# Side-chain swaps in a nanobody modeled against a Micromonospora nucleotidyl transferase domain

The target was a polymerase nucleotidyl transferase domain-containing protein from Micromonospora sp. TSRI0369, possibly represented by a single domain. Its site comprised a helix bearing acidic and hydrophobic side chains, a nearby strand and adjoining loops. The binder was a 118-residue nanobody (VHH). All structures and binding outcomes were computed, and none was measured.

Target sequence: MTISGMKRQRAALLVEQFLERLDQLQDEWPLRLVTEVCVFGSFARGAPEPADVDLDIEFDGTDWQFASERAQALSAGRDPHGDLRRPLVGRTRGCQLVYNMRARADFDLTLL

Starting binder sequence: QVQLVQSGGGLVQAGGSLRLSCAASVRLSLIYRMGWYRQAPGKQRELVADIRGRGSTNYADSGKGRFTISRDNAKNTVYLQMNRLKPEDTAVYYCHARRVINPSDGAWGQGTQVTVSS

Modelled complex:
């Protein structure tokens, strides 16, 4: 098996898998906190061979349970957004996730 | 293959309301964008409204404020509620489904006639 750059068709499949996982779990905590998902970067601009898929997850960060879990993860040296990331991408490579960037970004985000 | 079956349409007097329905043969997950288009005699097919899987909507100016698109994921169905209908709304209405990521040709419903009499 050869591992090389990502074809656009592969990148599109990663986004569709991400959306299917969100669809399946969106009524349950913590994914019910997600309000919007956007793509950005070279994939969003139409690159034929993006290095990865850049995704922005907009969610309600004021949720008390999430804030508590985030604080515990940070103190333990774990991913503070792991409760969102793991169910959406798991161990799949090729997705780069950022969180609540829509209001702060100085670059274009495409709403999914 | 996504198959779309439409219902609802018909003849209504100006000022009246109709609700169009569009049932899909597959689960309408977040990977599909759904929409309603219409085509009056002698005119090009035009967008009326579309809706993303998470409920974000977009409306053409001709029906904005009078038409509401919605989706019911439990029933795999998309609706177009049309209020305060005008004779100018007379057209064949088509449901459309396409993938959000790949904008190649999607699937079309069979069409339903809406006729608004004065």
């Amino acid at each position: 098996m050869t591992i090389s750059g990502m074809k656009r068709q592969r990148a599109a499949l990663l986004v569709e898998q991400f959306l299917e996982r969100l669809d399946q779990l969106q009524d349950e905590w913590p994914l019910r906190l997600v309000t919007e998902v956007c793509v950005f970067g070279s994939f969003a601009r139409g690159a034929p061979e993006p290095a990865d898929v850049d995704l922005d997850i907009e969610f309600d960060g004021t949720d008390w349970q999430f804030a508590s879990e985030r604080a515990q993860a940070l103190s333990a040296g774990r991913d503070p957004h792991g409760d969102l990331r793991r169910p959406l991408v798991g161990r799949t490579r090729g997705c780069q996730l950022v969180y609540n960037m829509r209001a702060r970004a100085d670059f274009d985000l495409t709403l999914l | 293959q996504v198959q779309l079956v439409q219902s609802g349409g018909g003849l209504v007097q100006a000022g009246g309301s109709l609700r169009l329905s569009c049932a899909a043969s597959v689960r309408l997950s977040l990977i599909y964008r759904m929409g309603w288009y219409r085509q009056a005699p002698g005119k090009q097919r035009e967008l009326v409204a579309d809706i993303r899987g998470r409920g974000s909507t977009n409306y053409a100016d001709s029906g904005k404020g009078r038409f509401t698109i919605s989706r019911d994921n439990a029933k795999n169905t998309v609706y177009l509620q049309m209020n305060r209908l005008k004779p100018e709304d007379t057209a064949v209405y088509y449901c459309h489904a396409r993938r959000v990521i790949n904008p190649s040709d999607g699937a079309w419903g069979q069409g339903t006639q809406v006729t608004v009499s004065s």

Numbering ran sequentially along each chain, without an antibody scheme. Every swap was made in the binder's running best and judged against it.

## Round 1: S29L

In short, S29L likely worsened binding. Ser29 in CDR1 had hydrogen-bonded to target Glu20, which a leucine side chain cannot do. The variant had no reliable pose, so that loss was only a plausible cause.

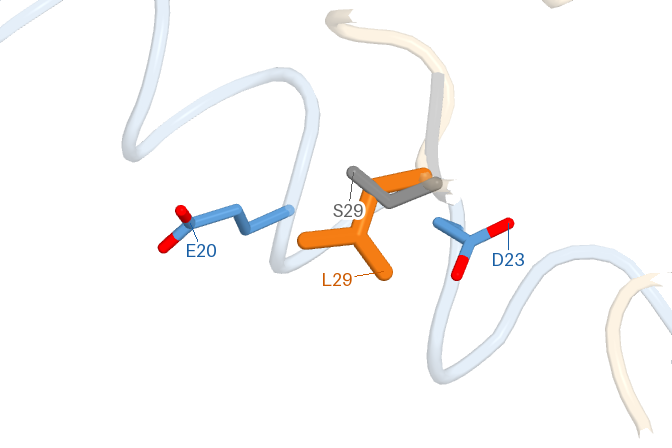
S29L near target Glu20 and Asp23, with the old side chain gray, the new one orange and target residues blue. The close-ups each come from a single predicted structure, whose polar contacts are dashed; the text counts only contacts that most of the models share.

## Round 2: R52E

Engineered into the running best, R52E loosened predicted binding. Arg52 in CDR2 had rested against target Leu111 and Leu112. Glutamate could not be placed with confidence; it may have offered less packing surface and brought an unwelcome charge to an acidic site.

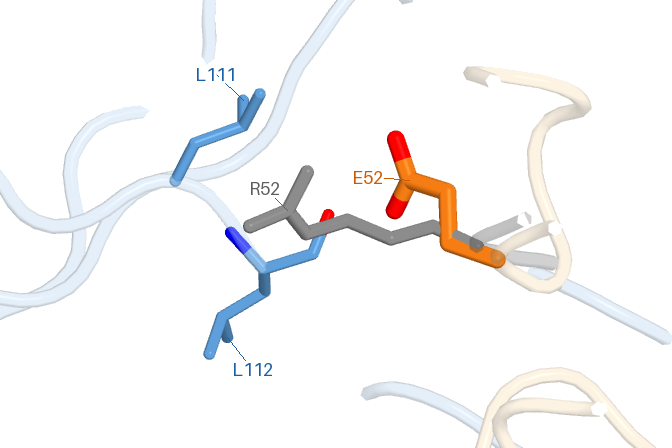
R52E beside target Leu111 and Leu112.

## Round 3: R54I

With R54I, the binder was expected to bind better. Arg54 in CDR2 had hydrogen-bonded to target Gln26 and the Val34 backbone, whereas isoleucine lay against target Leu22 and Thr35. Nonpolar contact apparently outweighed the lost bonds, and the swap was kept.

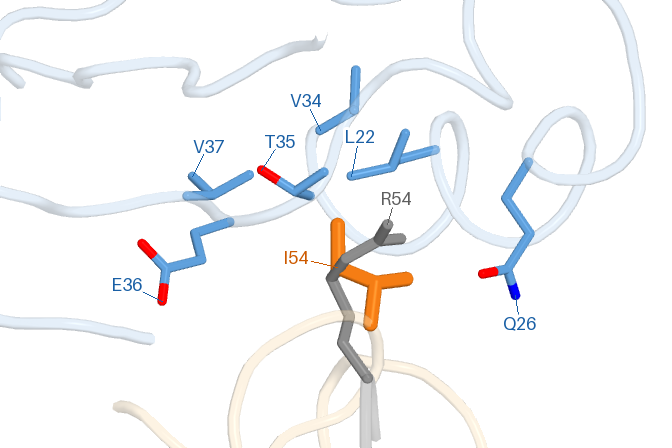
R54I among target Leu22, Gln26, Val34 and Thr35.

## Round 4: L30W, I31R, I54K and S56N

The verdict on L30W, I31R, I54K and S56N together was likely better binding, and all were carried forward.

In CDR1, Leu30 had contacted target Leu19, Leu22 and Asp23. Tryptophan's broad ring also reached Gln26 and the stretch from Val34 to Val37, and the residue hydrogen-bonded to Gln26 and, through its backbone, Asp23. Binder Arg31 retained isoleucine's packing on target Glu16, Leu19 and Glu20, adding salt bridges to Glu16 and Asp23 and a backbone hydrogen bond to Asp23.

In CDR2, Lys54 remained against target Thr35 and bonded to the Arg32 backbone. Binder Asn56 hydrogen-bonded to target Glu36, which serine had only grazed. Elsewhere, binder Ser29 switched from target Glu20 to Asp23, and binder Arg27 traded its Asp23 salt bridge for packing and a hydrogen bond. No single swap could be credited.

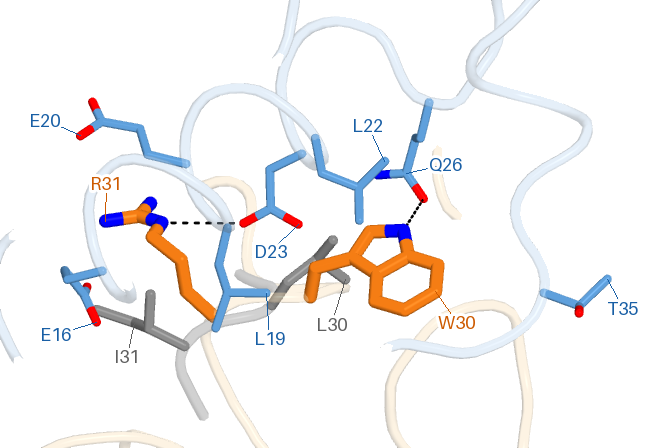
L30W and I31R with target Glu16, Leu19, Glu20, Leu22, Asp23 and Gln26.

## Round 5: R31Y

Introducing R31Y weakened modeled binding. Tyrosine still contacted target Leu19 and Glu20 but lacked arginine's salt bridges to Glu16 and Asp23, and neighboring CDR1 hydrogen bonds also disappeared. Bulk seemed a poor substitute for positive charge beside this acidic helix.

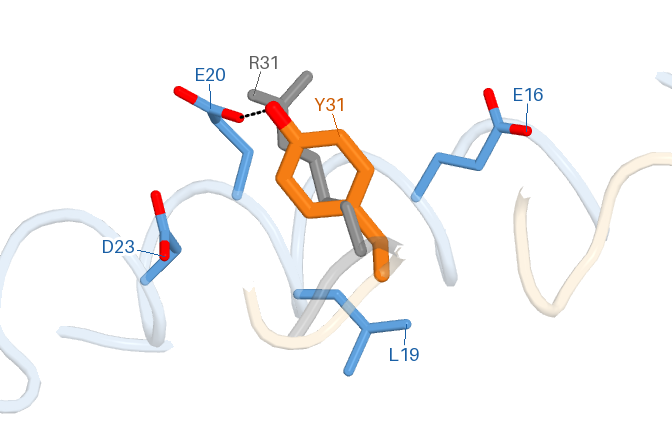
R31Y facing target Glu16, Leu19, Glu20 and Asp23.

## Round 6: R27D, L28V, K54N and N56S

Given R27D, L28V, K54N and N56S, the binder was predicted to bind far worse. No dependable pose emerged. Binder Arg27 had formed a salt bridge with target Asp27, which aspartate would probably repel. Binder Lys54 and Asn56 had also bonded to target Arg32 and Glu36, respectively, so the blame could not be apportioned.

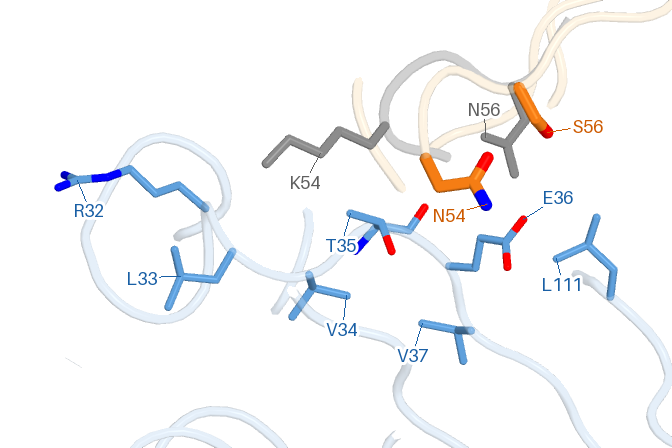
K54N and N56S laid onto the earlier design's pose, near target Arg32, Thr35 and Glu36.

## Round 7: R52T

R52T likely made binding much worse. Binder Arg52 had leaned on target Leu111, and the threonine variant gave no trustworthy pose. Since both glutamate and threonine fell short, arginine's reach, its charge or both probably mattered.

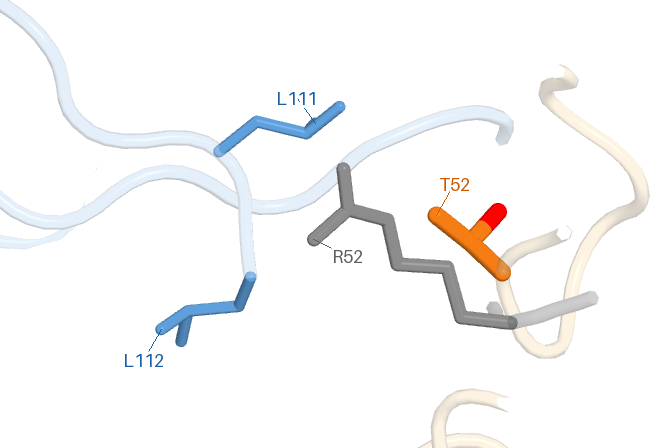
R52T beside target Leu111 and Leu112.

## Round 8: L28T

Placed in the running best, L28T tightened predicted binding and was retained. Both residues only brushed target Asp23 from CDR1, and binder Ser29 lost a hydrogen bond to that aspartate. The contacts did not explain the gain.

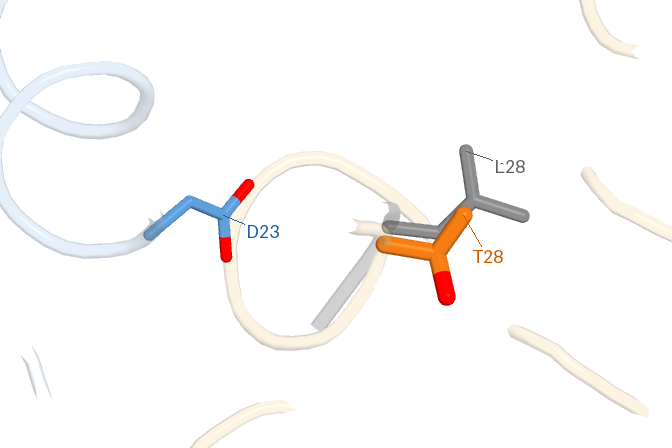
L28T near target Asp23.

## Round 9: W30I

With W30I, the binder was expected to bind far worse. Binder Trp30 had spanned the target's helix and strand, from Leu19 across to Val37. Isoleucine was presumably too small to do so, although its pose remained unresolved.

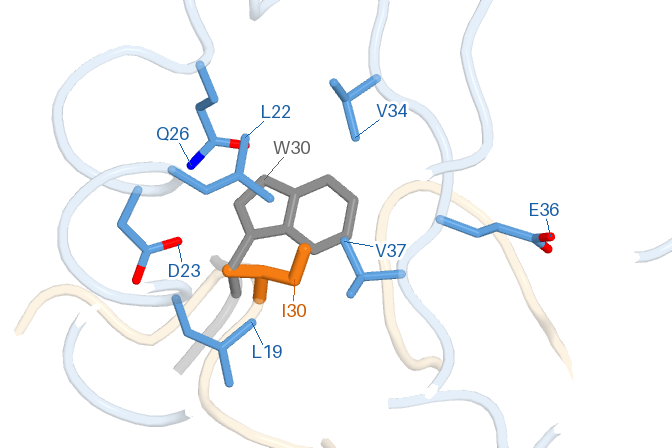
W30I among target Leu19, Leu22, Asp23, Gln26 and Val37.

## Round 10: R27H, T28P, R52M and N102P

For R27H, T28P, R52M and N102P, the forecast was much worse binding, with no credible pose. The swaps removed the binder arginines that had met target Asp27 and Leu112. The prolines replaced residues that had only skimmed target Asp23 and Ala12, but may have distorted CDR1 and CDR3. These effects were inseparable.

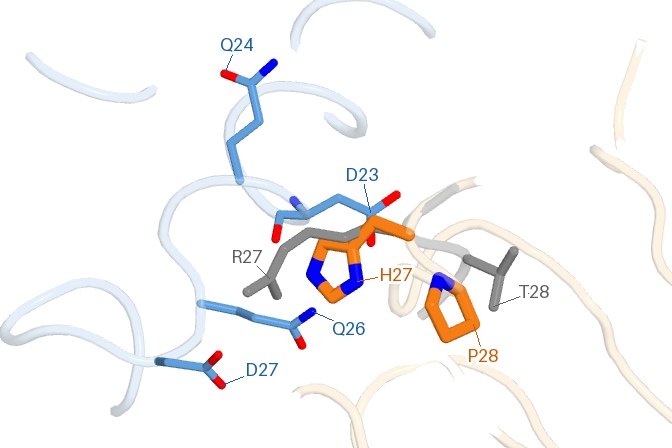
R27H and T28P laid onto the earlier design's pose, near target Asp23, Gln26 and Asp27.

## Round 11: R31E

Building in R31E sharply loosened modeled binding. Binder Glu31 preserved the backbone hydrogen bond to target Asp23, but arginine's salt bridge gave way to a negative charge close to Glu20 and Asp23. Repulsion could explain why the penalty was larger than for neutral tyrosine.

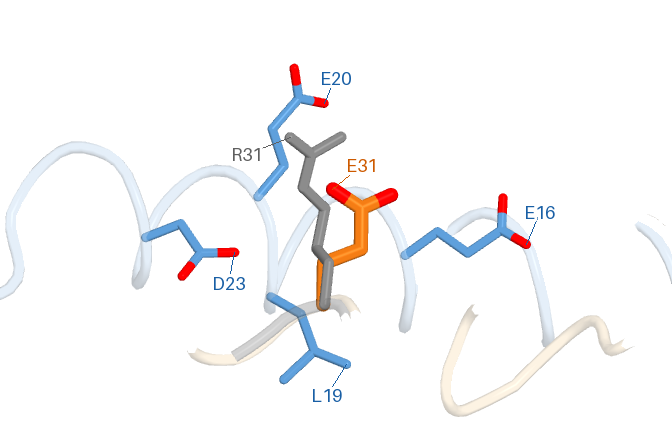
R31E facing target Glu16, Glu20 and Asp23.

## Round 12: I101K

Once I101K was made, the binder was predicted to bind far worse. Ile101 in CDR3 had sat on target Ala12 and Val15. The variant could not be positioned reliably, but a long, charged side chain probably suited this small nonpolar patch poorly.

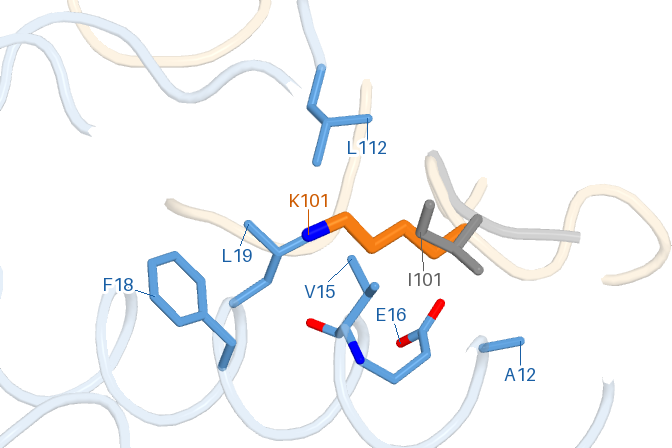
I101K laid onto the earlier design's pose, near target Ala12, Val15 and Glu16.

## Round 13: W30M

In brief, W30M likely gave much worse binding. Methionine still touched target Leu22 and Asp23 but lost Leu19, Gln26 and the stretch from Val34 to Val37. New hydrogen bonds from binder residues 29, 54 and 56 did not compensate, again suggesting that the large ring mattered.

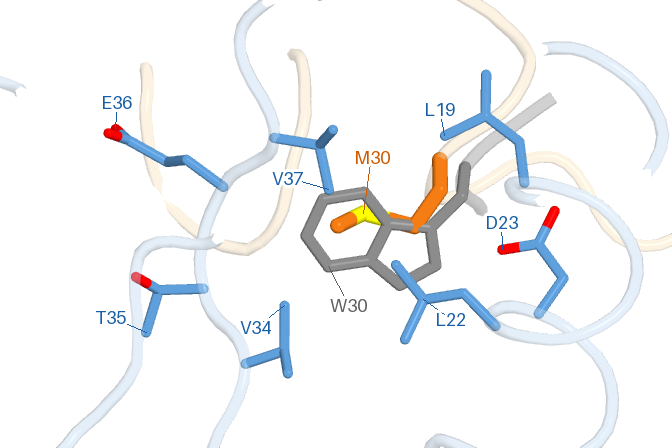
W30M among target Leu19, Leu22, Asp23, Thr35 and Val37.

## Round 14: T28L and K54Y

Engineered together, T28L and K54Y greatly loosened predicted binding and left the pose uncertain. The first undid the favorable swap of round 8. The second put a bulky ring where lysine had engaged target Thr35 and the Arg32 backbone. Either could have contributed.

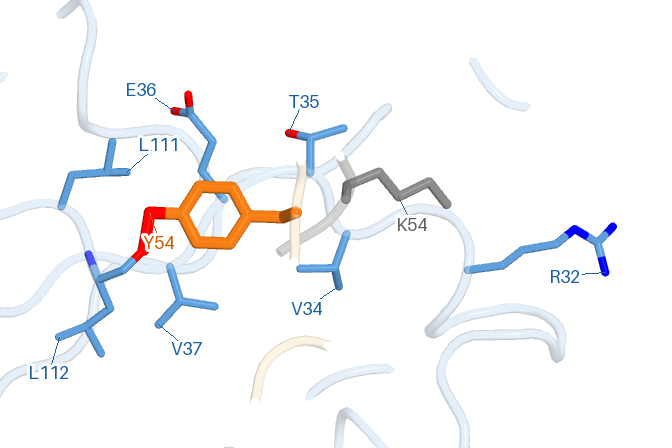
K54Y near target Arg32, Val34 and Thr35.

## Round 15: R27G and I101L

With R27G and I101L, the binder was expected to bind far worse. Glycine gave up the salt bridge to target Asp27 and scarcely reached Asp23. Leucine contacted target Val15 and Glu16, where isoleucine had covered Ala12 and Val15. The CDR1 loss looked larger, but neither swap was tested alone.

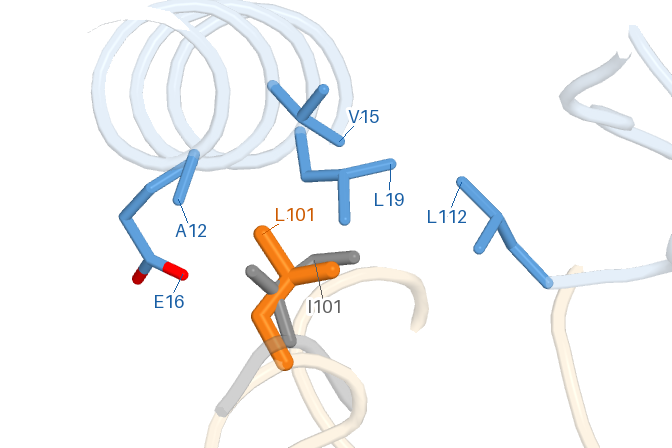
I101L against target Ala12, Val15 and Glu16.

## Round 16: R27K, R31W, K54R and I101R

The outlook for R27K, R31W, K54R and I101R was much worse binding, and no convincing pose was found. Binder positions 27 and 54 kept their charge. Position 31, however, lost the cation paired with target Asp23, and position 101 gained one where isoleucine had met target Ala12 and Val15. Both changes echoed earlier setbacks, without proving a cause.

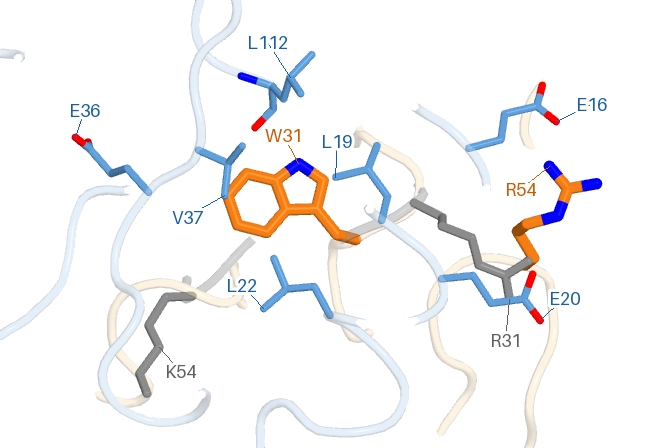
R31W and K54R with target Glu16, Leu19, Glu20 and Glu36.

## Round 17: R27Q and R99S

Added to the running best, R27Q and R99S roughly preserved predicted binding and were not adopted. Glutamine maintained the packing and hydrogen bond at target Asp23, without the Asp27 salt bridge. In CDR3, Ser99 lost arginine's salt bridge to target Glu16. New contacts, from binder Arg31 to target Glu20 and binder Ile101 to target Leu19, may have offset these losses.

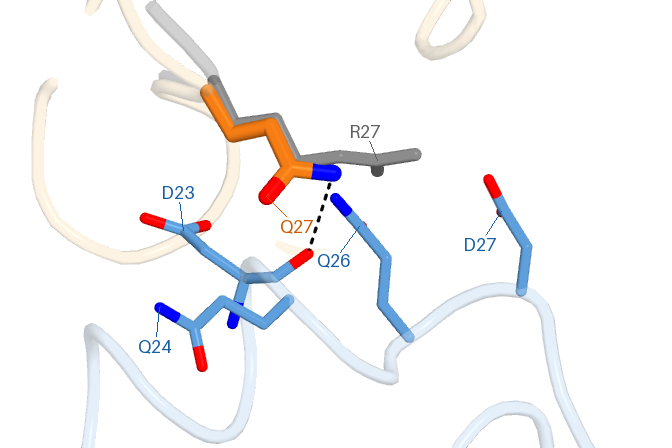
R27Q near target Asp23 and Asp27.

## Round 18: R99G and I101V

With R99G and I101V, the binder was predicted to bind better, and both were kept. Glycine made no lasting target contact, forfeiting the Glu16 salt bridge, while valine covered target Ala12 and Val15 and added Glu16. Binder Val100 gained target Leu19, though binder Arg31 lost its Asp23 salt bridge. Smaller side chains may have let CDR3 settle closer, but neither swap was isolated.

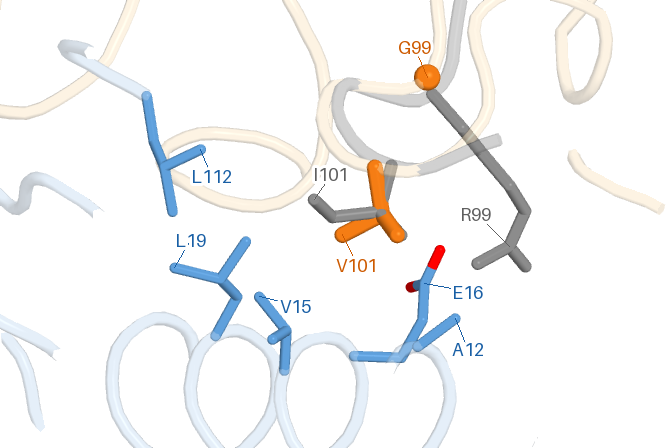
I101V and R99G with target Ala12, Val15, Glu16 and Leu19.

## Final design

The round 18 design was the overall best, with a confidently modeled interface and far better predicted binding than the start. It carried L28T, L30W, I31R, R54K, S56N, R99G and I101V.

Final binder sequence: QVQLVQSGGGLVQAGGSLRLSCAASVRTSWRYRMGWYRQAPGKQRELVADIRGKGNTNYADSGKGRFTISRDNAKNTVYLQMNRLKPEDTAVYYCHARGVVNPSDGAWGQGTQVTVSS

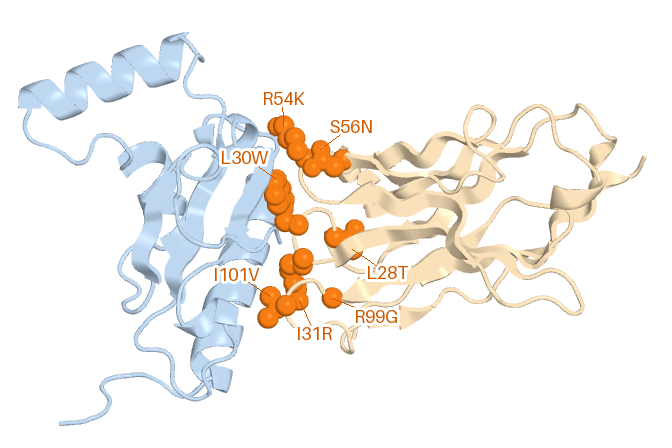
The final complex, with the target pale blue, the binder pale orange and side chains differing from the start as orange spheres.

## What the target favored

The predictions favored an interface centered on CDR1, with tryptophan at binder position 30 bridging the target's helix and strand, and arginine at 31 facing target Glu16, Glu20 and Asp23. Around these, they favored binder Ser29 for hydrogen bonding, Thr28 for reasons unexplained, and a long polar residue at 27 against target Asp23.

In CDR2, the models preferred Arg52 against target Leu111 and Leu112, and accepted isoleucine or lysine at 54 against target Thr35. In CDR3, they favored valine or isoleucine at 101 on target Ala12 and Val15, while the salt bridge from binder position 99 appeared dispensable.

The predictions argued against smaller residues at binder position 30, acidic or aromatic residues at 31, replacing Arg52, and positive charge at 101.